The target is a bacterial PIN domain-containing protein: MKLLLDTHALLWWLSDNPTIREEAKKAIASADNLVFVSAVSAWEISMKRAMGKLTAPENISEALVANLFQPLPISVEHGEKVGKLPSYHKDPFDRMLIAQALSENLIVVTRDSQFAPYGLDILRA

The starting design is an 86-residue minibinder: SALIETVEALISITRKSGDPRAAELLRRAERLLADARAAGGRREAQRAVLREMFEIAHRASHVVDEPLYEEFQQMLTELQADLVNQ

Folding the sequences together gives this model.
């Protein structure tokens, strides 16, 4: 499978949050699955940490390397797709994740029910 | 092959560690080299080697110097992408 972690799922994994579902934990840990983390999640985390709104690791790139996660850059195509999305989700960071998952055929690892209306494949965190 | 080269890189970085905890990981990586050579082009055997390499690599991240681990990690995640995407 090709998985895309939403920002909360990434943070729960990095904090070893015990409430993350076992199915999601097994899938993220499996060498048979590619686990992507978007540049948009690094952007959201960096901004919110600087504002004092979030506790998170200072170096997200090092956290991805340590966890064997694949970085997912934002393309021009991803940027153009965001504007075409229906208005179910209003958070610009999550809208980018949705656009990328649709464009790259990724399964989104999330607990947010607002991802479902877009017709995405979802693995519940 | 990329699989063998990646296992050889894992051996190299664990051998260069001064940490006593790396000794077991080194032995596991050395055994894994034999499995990597025996796998040939067989995809299930290559994936079994990849799975073991992931387990060793996660533990090695705590005992190997960061710059050496980063270089190896790039090889490993590229190898994973090649094996999983085929």
């Amino acid at each position: 499978m090709k998985l895309l972690l939403d920002t909360h799922a990434l943070l729960w994994w990095l904090s070893d949050n015990p409430t993350i579902r076992e199915e999601a934990k097994k899938a993220i840990a499996s060498a048979d699955n590619l686990v992507f983390v978007s540049a948009v999640s690094a952007w959201e985390i960096s901004m919110k940490r600087a504002m004092g709104k979030l506790t998170a690791p200072e170096n997200i790139s090092e956290a991805l390397v340590a966890n064997l996660f694949q970085p997912l850059p934002i393309s021009v195509e991803h940027g153009e797709k965001v504007g075409k999305l229906p208005s179910y989700h209003k958070d610009p960071f999550d809208r980018m994740l949705i656009a990328q998952a649709l464009s790259e055929n990724l399964i989104v690892v999330t607990r947010d029910s607002q991802f479902a209306p877009y017709g995405l494949d979802i693995l519940r965190a | 092959s990329a699989l063998i080269e990646t296992v050889e890189a894992l051996i190299s970085i664990t051998r260069k560690s001064g940490d006593p905890r790396a000794a077991e990981l080194l032995r596991r990586a050395e055994r894994l080299l034999a499995d990597a050579r025996a796998a040939g082009g067989r995809r299930e055997a290559q994936r079994a080697v990849l799975r073991e390499m992931f387990e060793i690599a996660h533990r090695a991240s705590h005992v190997v110097d960061e710059p050496l681990y980063e270089e190896f990690q790039q090889m490993l995640t590229e190898l994973q992408a090649d094996l999983v995407n085929q």

The site combines a target loop bearing A31 and D32, strand residues L34 and Q70, and a helix carrying E62, V65 and A66, with L68 just beyond. The binder meets it with helices 3 and 4. Nothing here is measured in the laboratory: structures and binding effects alike are computed.

Binder R51 forms a salt bridge with target D32, while binder Q80 touches target L34 and hydrogen-bonds to Q70 and the backbone of A31 and N33. What effect does R51Y/Q80F have on binding?

The predicted effect is very unfavourable, and no reliable pose emerges. The aromatic replacements probably cannot reproduce those polar contacts, though their separate effects are unknown.

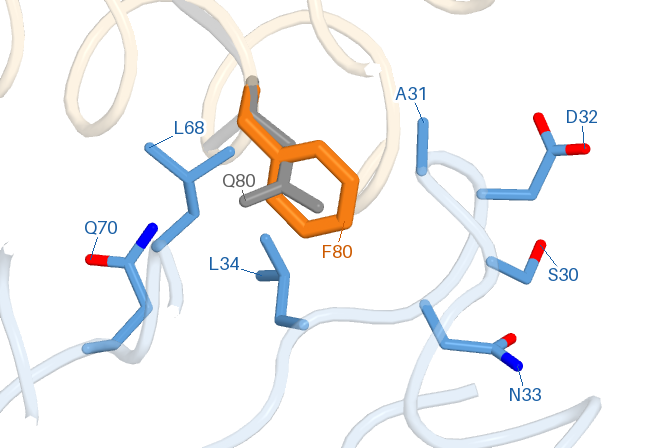
Q80F is overlaid on the earlier pose near target A31, N33, L34 and Q70, with the old side chain gray, the new orange and the target blue. In every panel, a dashed line is a polar contact in that particular model; the text follows the consensus of the predictions, so the two can differ.

Binder H58, in helix 3, rests against target L68. How does H58F affect the bound state?

The modelled complex is greatly destabilised, and its geometry is uncertain. Phenylalanine is larger and lacks histidine's polar nitrogens; either difference might matter.

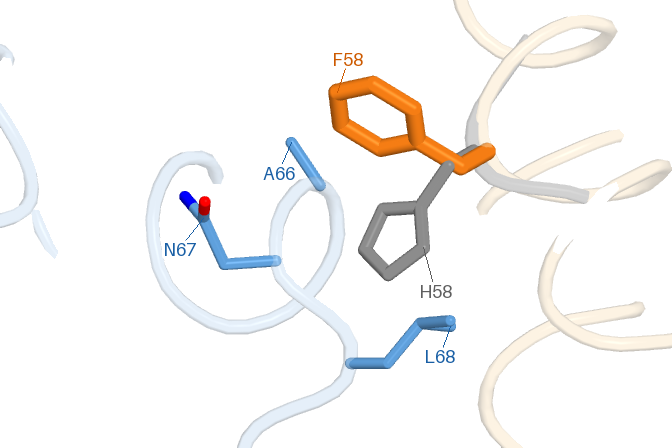
H58F is overlaid on the earlier pose near target A66, N67 and L68.

In binder helix 4, E66 has no lasting target contact, and A81 only grazes target L34 and Q70. Does E66R/A81R improve recognition?

Yes, predicted recognition improves, and both mutations are carried forward. R66 forms a salt bridge with target E62, R81 lies against target L34 and hydrogen-bonds to Q70, and binder E70 no longer sits near the like charge of E62. Either arginine could be responsible.

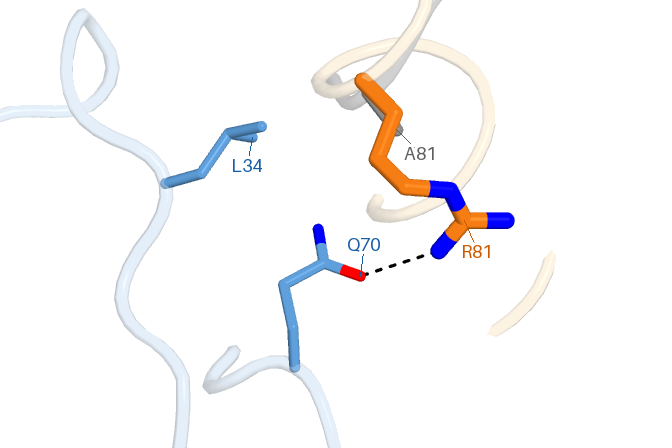
A81R is shown beside target L34 and Q70.

Binder Y69, in helix 4, touches target V65, and binder R81 engages target L34 and Q70. How does Y69F/R81E rank against the best design so far?

Below it in predicted binding. F69 adds contact with target L68, but E81 loses Q70, and binder R47 loses its salt bridge to target D32. The losses may outweigh the added packing.

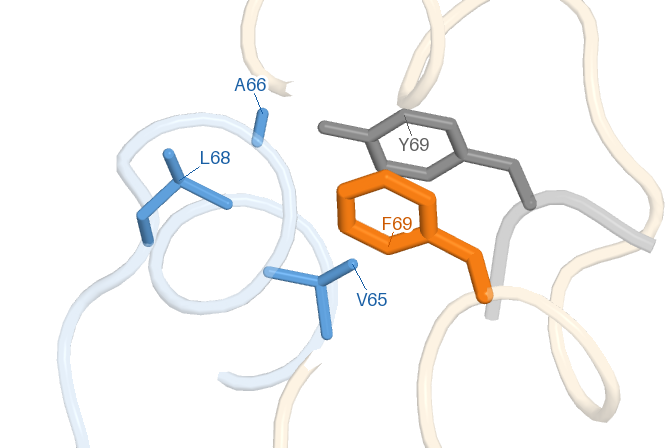
Y69F is shown with target V65, A66 and L68.

Binder R81 hydrogen-bonds to target Q70 from within a helix. Is R81P better, worse or the same for binding?

Far worse, by prediction, with no dependable pose. Proline cannot make that hydrogen bond and probably distorts helix 4.

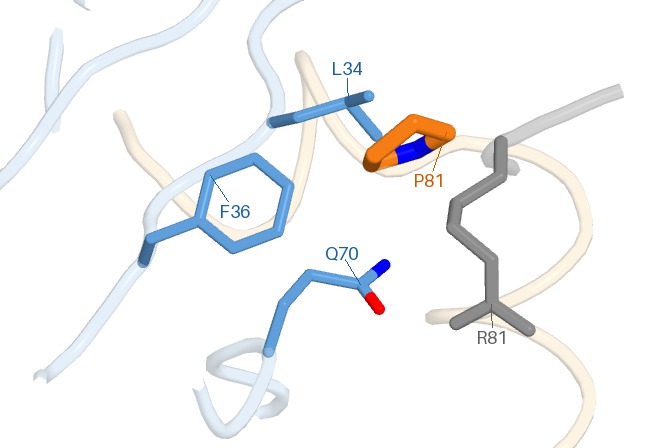
R81P is overlaid on the earlier pose near target L34, F36 and Q70.

Binder L76, in helix 4, leans on target L68. How does L76M stack up against the best design so far?

It falls far behind in computed binding and cannot be placed with confidence. Branched leucine may fit here better than the more flexible methionine, although both are hydrophobic.

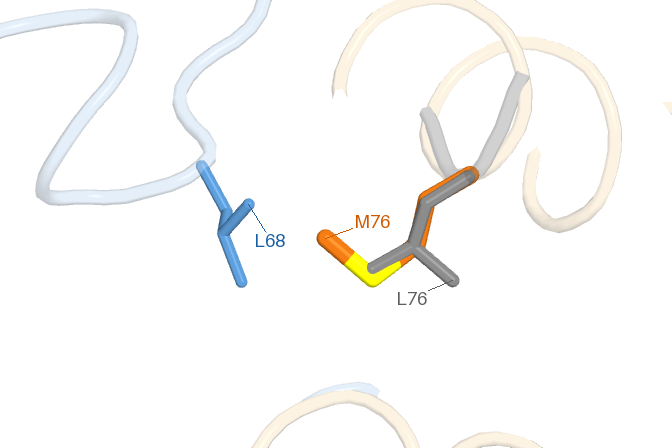
L76M is overlaid on the earlier pose beside target L68.

Binder R47, in helix 3, pairs with target D32, and binder Y69 contacts target V65. What does R47V/Y69I do to binding?

Predicted binding suffers badly, and the pose is unresolved. Valine cannot form a salt bridge, and both replacements branch near the backbone, which helices tend to dislike, so either could contribute.

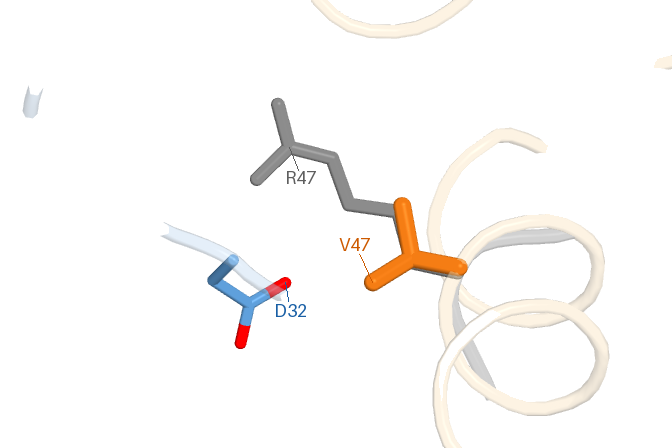
R47V is overlaid on the earlier pose beside target D32.

Binder L50, in helix 3, only brushes target A31. What is the impact of L50Y on the bound state?

It is strongly destabilised in the prediction, leaving no trustworthy pose. Even a lightly engaged position may lack room for a tyrosine ring.

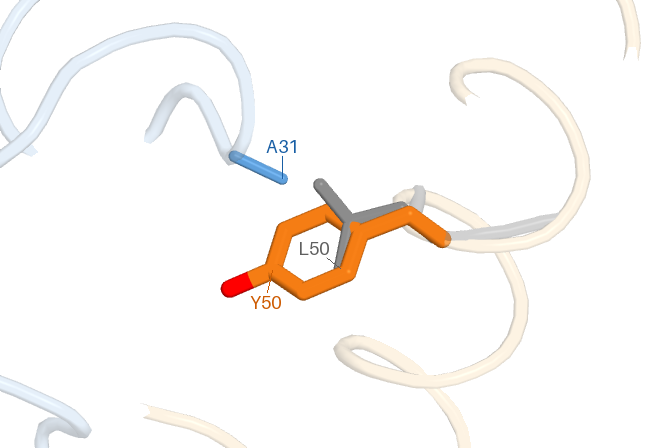
L50Y is overlaid on the earlier pose beside target A31.

Binder V84, at the end of helix 4, sits against target D32 and L34. Does V84N improve recognition?

No, predicted recognition worsens. N84 keeps those contacts and hydrogen-bonds to the target backbone at A31 and D32, but binder Q80 loses its bond to target Q70. The new bonds may not repay that loss and the cost of stripping water from an amide.

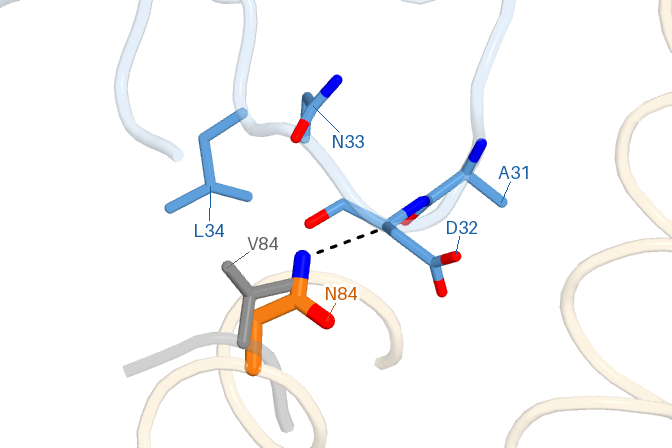
V84N is shown with target A31, D32, N33 and L34.

Binder R47 pairs with target D32, and binder L76 meets target L68. Where does R47H/L76M rank against the best design so far?

Far below it in predicted binding, without a credible pose. L76M alone is already very damaging, so this says little about the histidine.

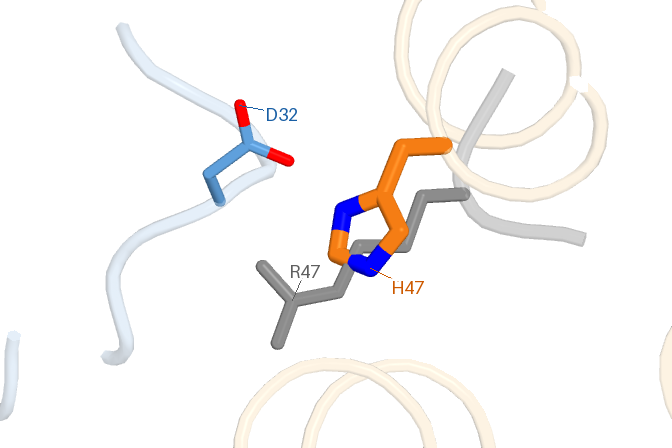
R47H is shown beside target D32.

Binder E70, in helix 4, makes only glancing contact with target V65. Is E70L better, worse or the same for binding?

Far better, by prediction, and it is kept. L70 nestles against target E62 and A66, and binder Q73 gains a hydrogen bond to the A66 backbone, although binder H58 and Y69 lose contacts. Leucine likely helps by adding hydrophobic surface while removing a negative charge near an acidic target residue.

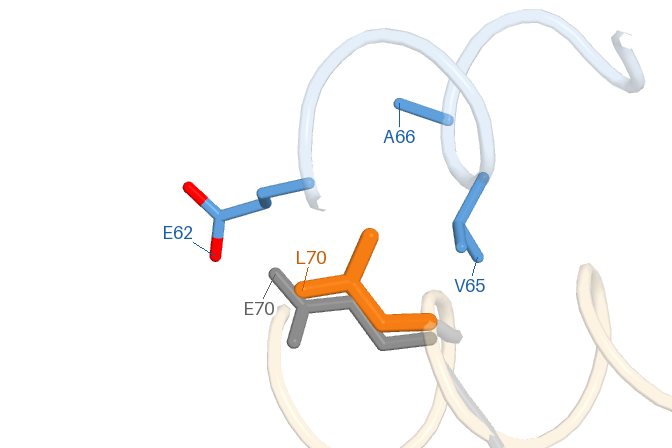
E70L is shown near target E62, V65 and A66, with the old binder overlaid on the new pose.

Binder F54, in helix 3, spans target A31 and L68. How does F54V compare with the best design so far?

It trails far behind in predicted binding, with no settled pose. Valine is probably too short to cover this hydrophobic patch.

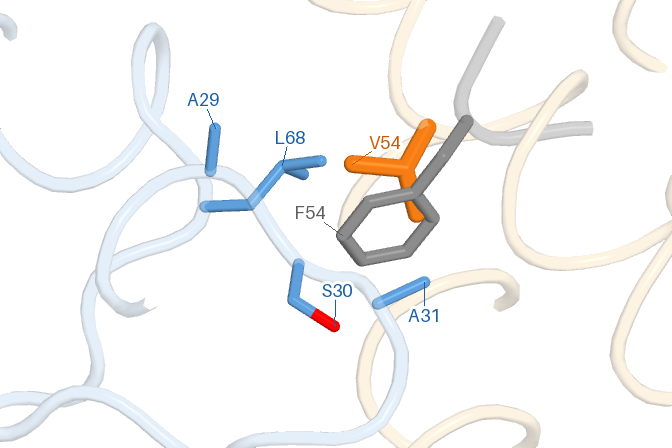
F54V is shown with target A29, S30, A31 and L68.

Binder R66 makes a salt bridge with target E62. What effect does R66I have on binding?

A strongly unfavourable one is predicted. I66 makes no consistent target contact, and gains at binder T77 and Q80 do not compensate, suggesting that the charge pair matters.

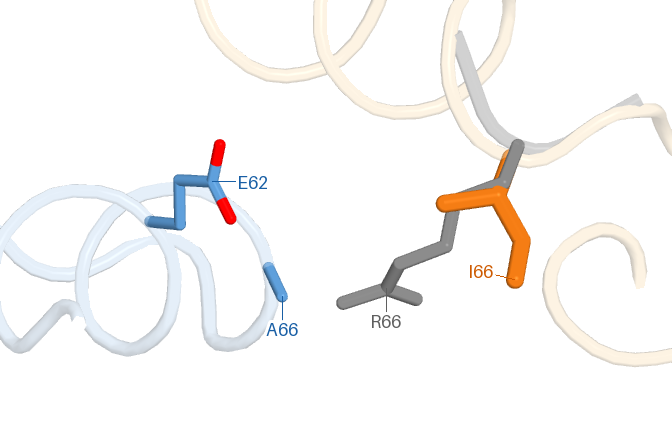
R66I is shown with target E62 and A66.

Binder F54 covers target A31 and L68, while binder R81 bonds to target Q70. How does F54Y/R81S affect the bound state?

The modelled complex is severely destabilised, and its contacts cannot be read reliably. The added hydroxyl may suit the nonpolar patch poorly, or serine may fall short of Q70.

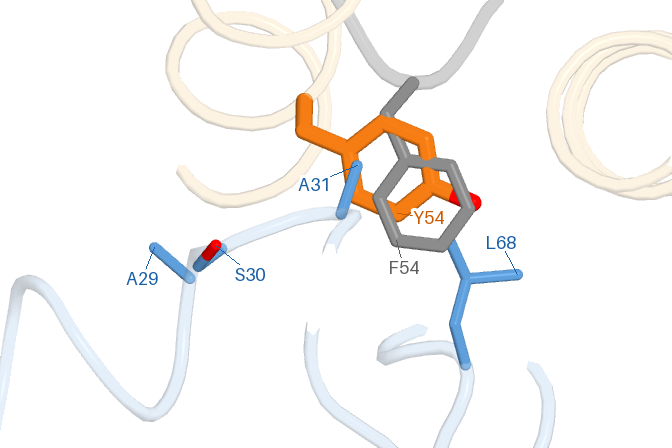
F54Y is shown with target A29, S30, A31 and L68.

Binder R66 pairs with target E62, and N85, in the binder's tail, hydrogen-bonds to target K2 and touches L34. Does R66N/N85Y improve recognition?

No, computed recognition worsens. N66 loses contact with the target, while Y85 lies against K2 and L34 without the hydrogen bond. The missing salt bridge is a plausible cause, as with R66I, but the tyrosine's share is unknown.

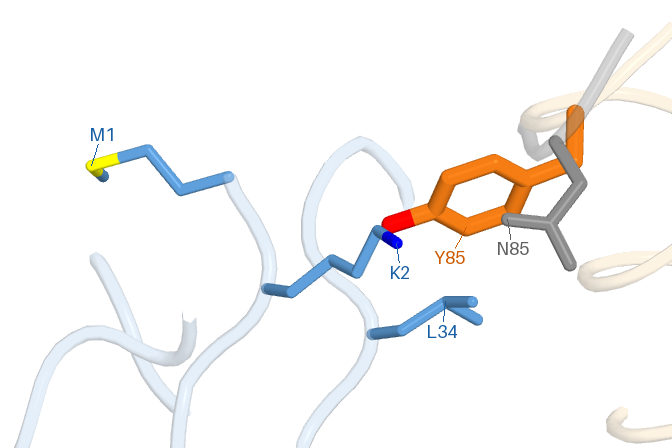
N85Y is shown with target M1, K2 and L34.

Binder Q73, in helix 4, touches target V65 and L68 and hydrogen-bonds to the A66 backbone. How does Q73A rank against the best design so far?

Above it in predicted binding, so it is carried forward. A73 still touches target V65, binder Y69 now bonds to the A66 backbone, and binder R66 adds packing against target E62. The small side chain may let its neighbours settle closer.

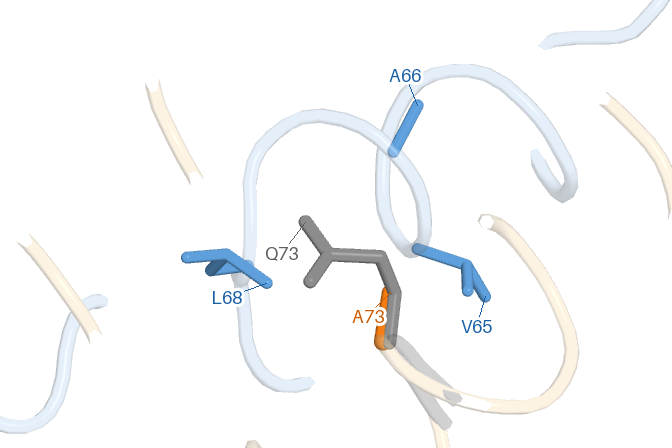
Q73A is shown with target V65, A66 and L68.

Binder A73 contacts target V65. Is A73V better, worse or the same for binding?

Worse, by prediction. V73 also reaches target L68, but binder R66, L70 and L76 lose packing against target E62, V65 and L68, respectively. The extra bulk may prop the helix away.

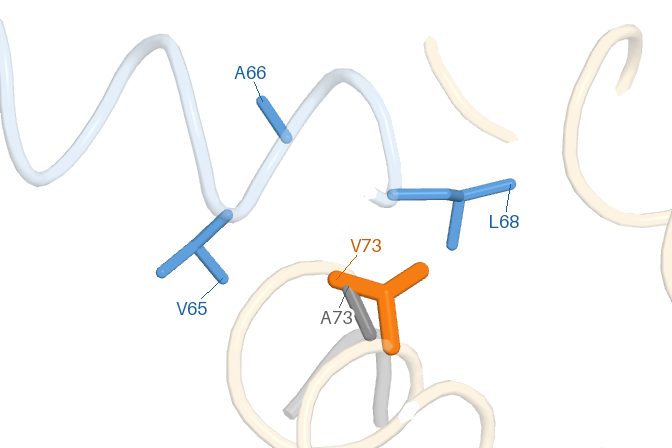
A73V is shown with target V65, A66 and L68.

The best design overall, predicted to bind far better than the start, carries E66R/E70L/Q73A/A81R: SALIETVEALISITRKSGDPRAAELLRRAERLLADARAAGGRREAQRAVLREMFEIAHRASHVVDRPLYLEFAQMLTELQRDLVNQ

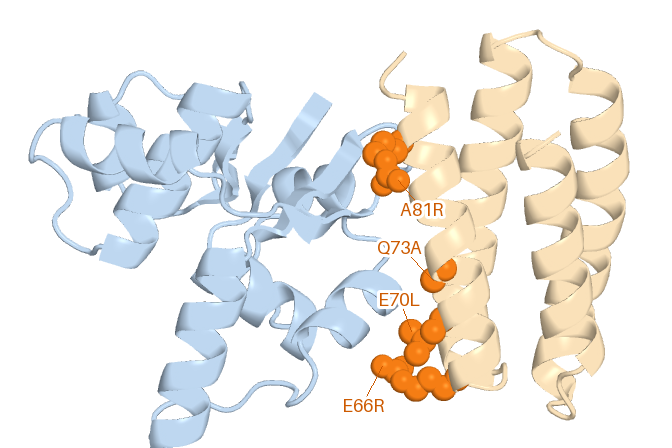
The whole final complex shows the target in pale blue, the binder in pale orange and the side chains changed from the start as orange spheres.

The predictions favour a hydrophobic centre flanked by positive charges. In the centre, binder L50, F54, L76 and T77 cover target A31 and L68. Leucine at binder position 70 meets the target helix, helped by a small alanine at 73 and accompanied by Y69 bonding to the target backbone. On the flanks, binder R47 and R51 pair with target D32, and binder R66 with target E62. Binder Q80 and R81 supply long polar side chains that bond to target Q70, while nonpolar V84 rests on target L34.

They disfavour giving up the salt bridges, placing an acid at binder position 70, adding bulk at 50, 58 or 73, shrinking F54, exchanging L76 for methionine, or putting proline at 81. A new contact, as at binder positions 73 and 84, may not pay when neighbouring contacts are lost.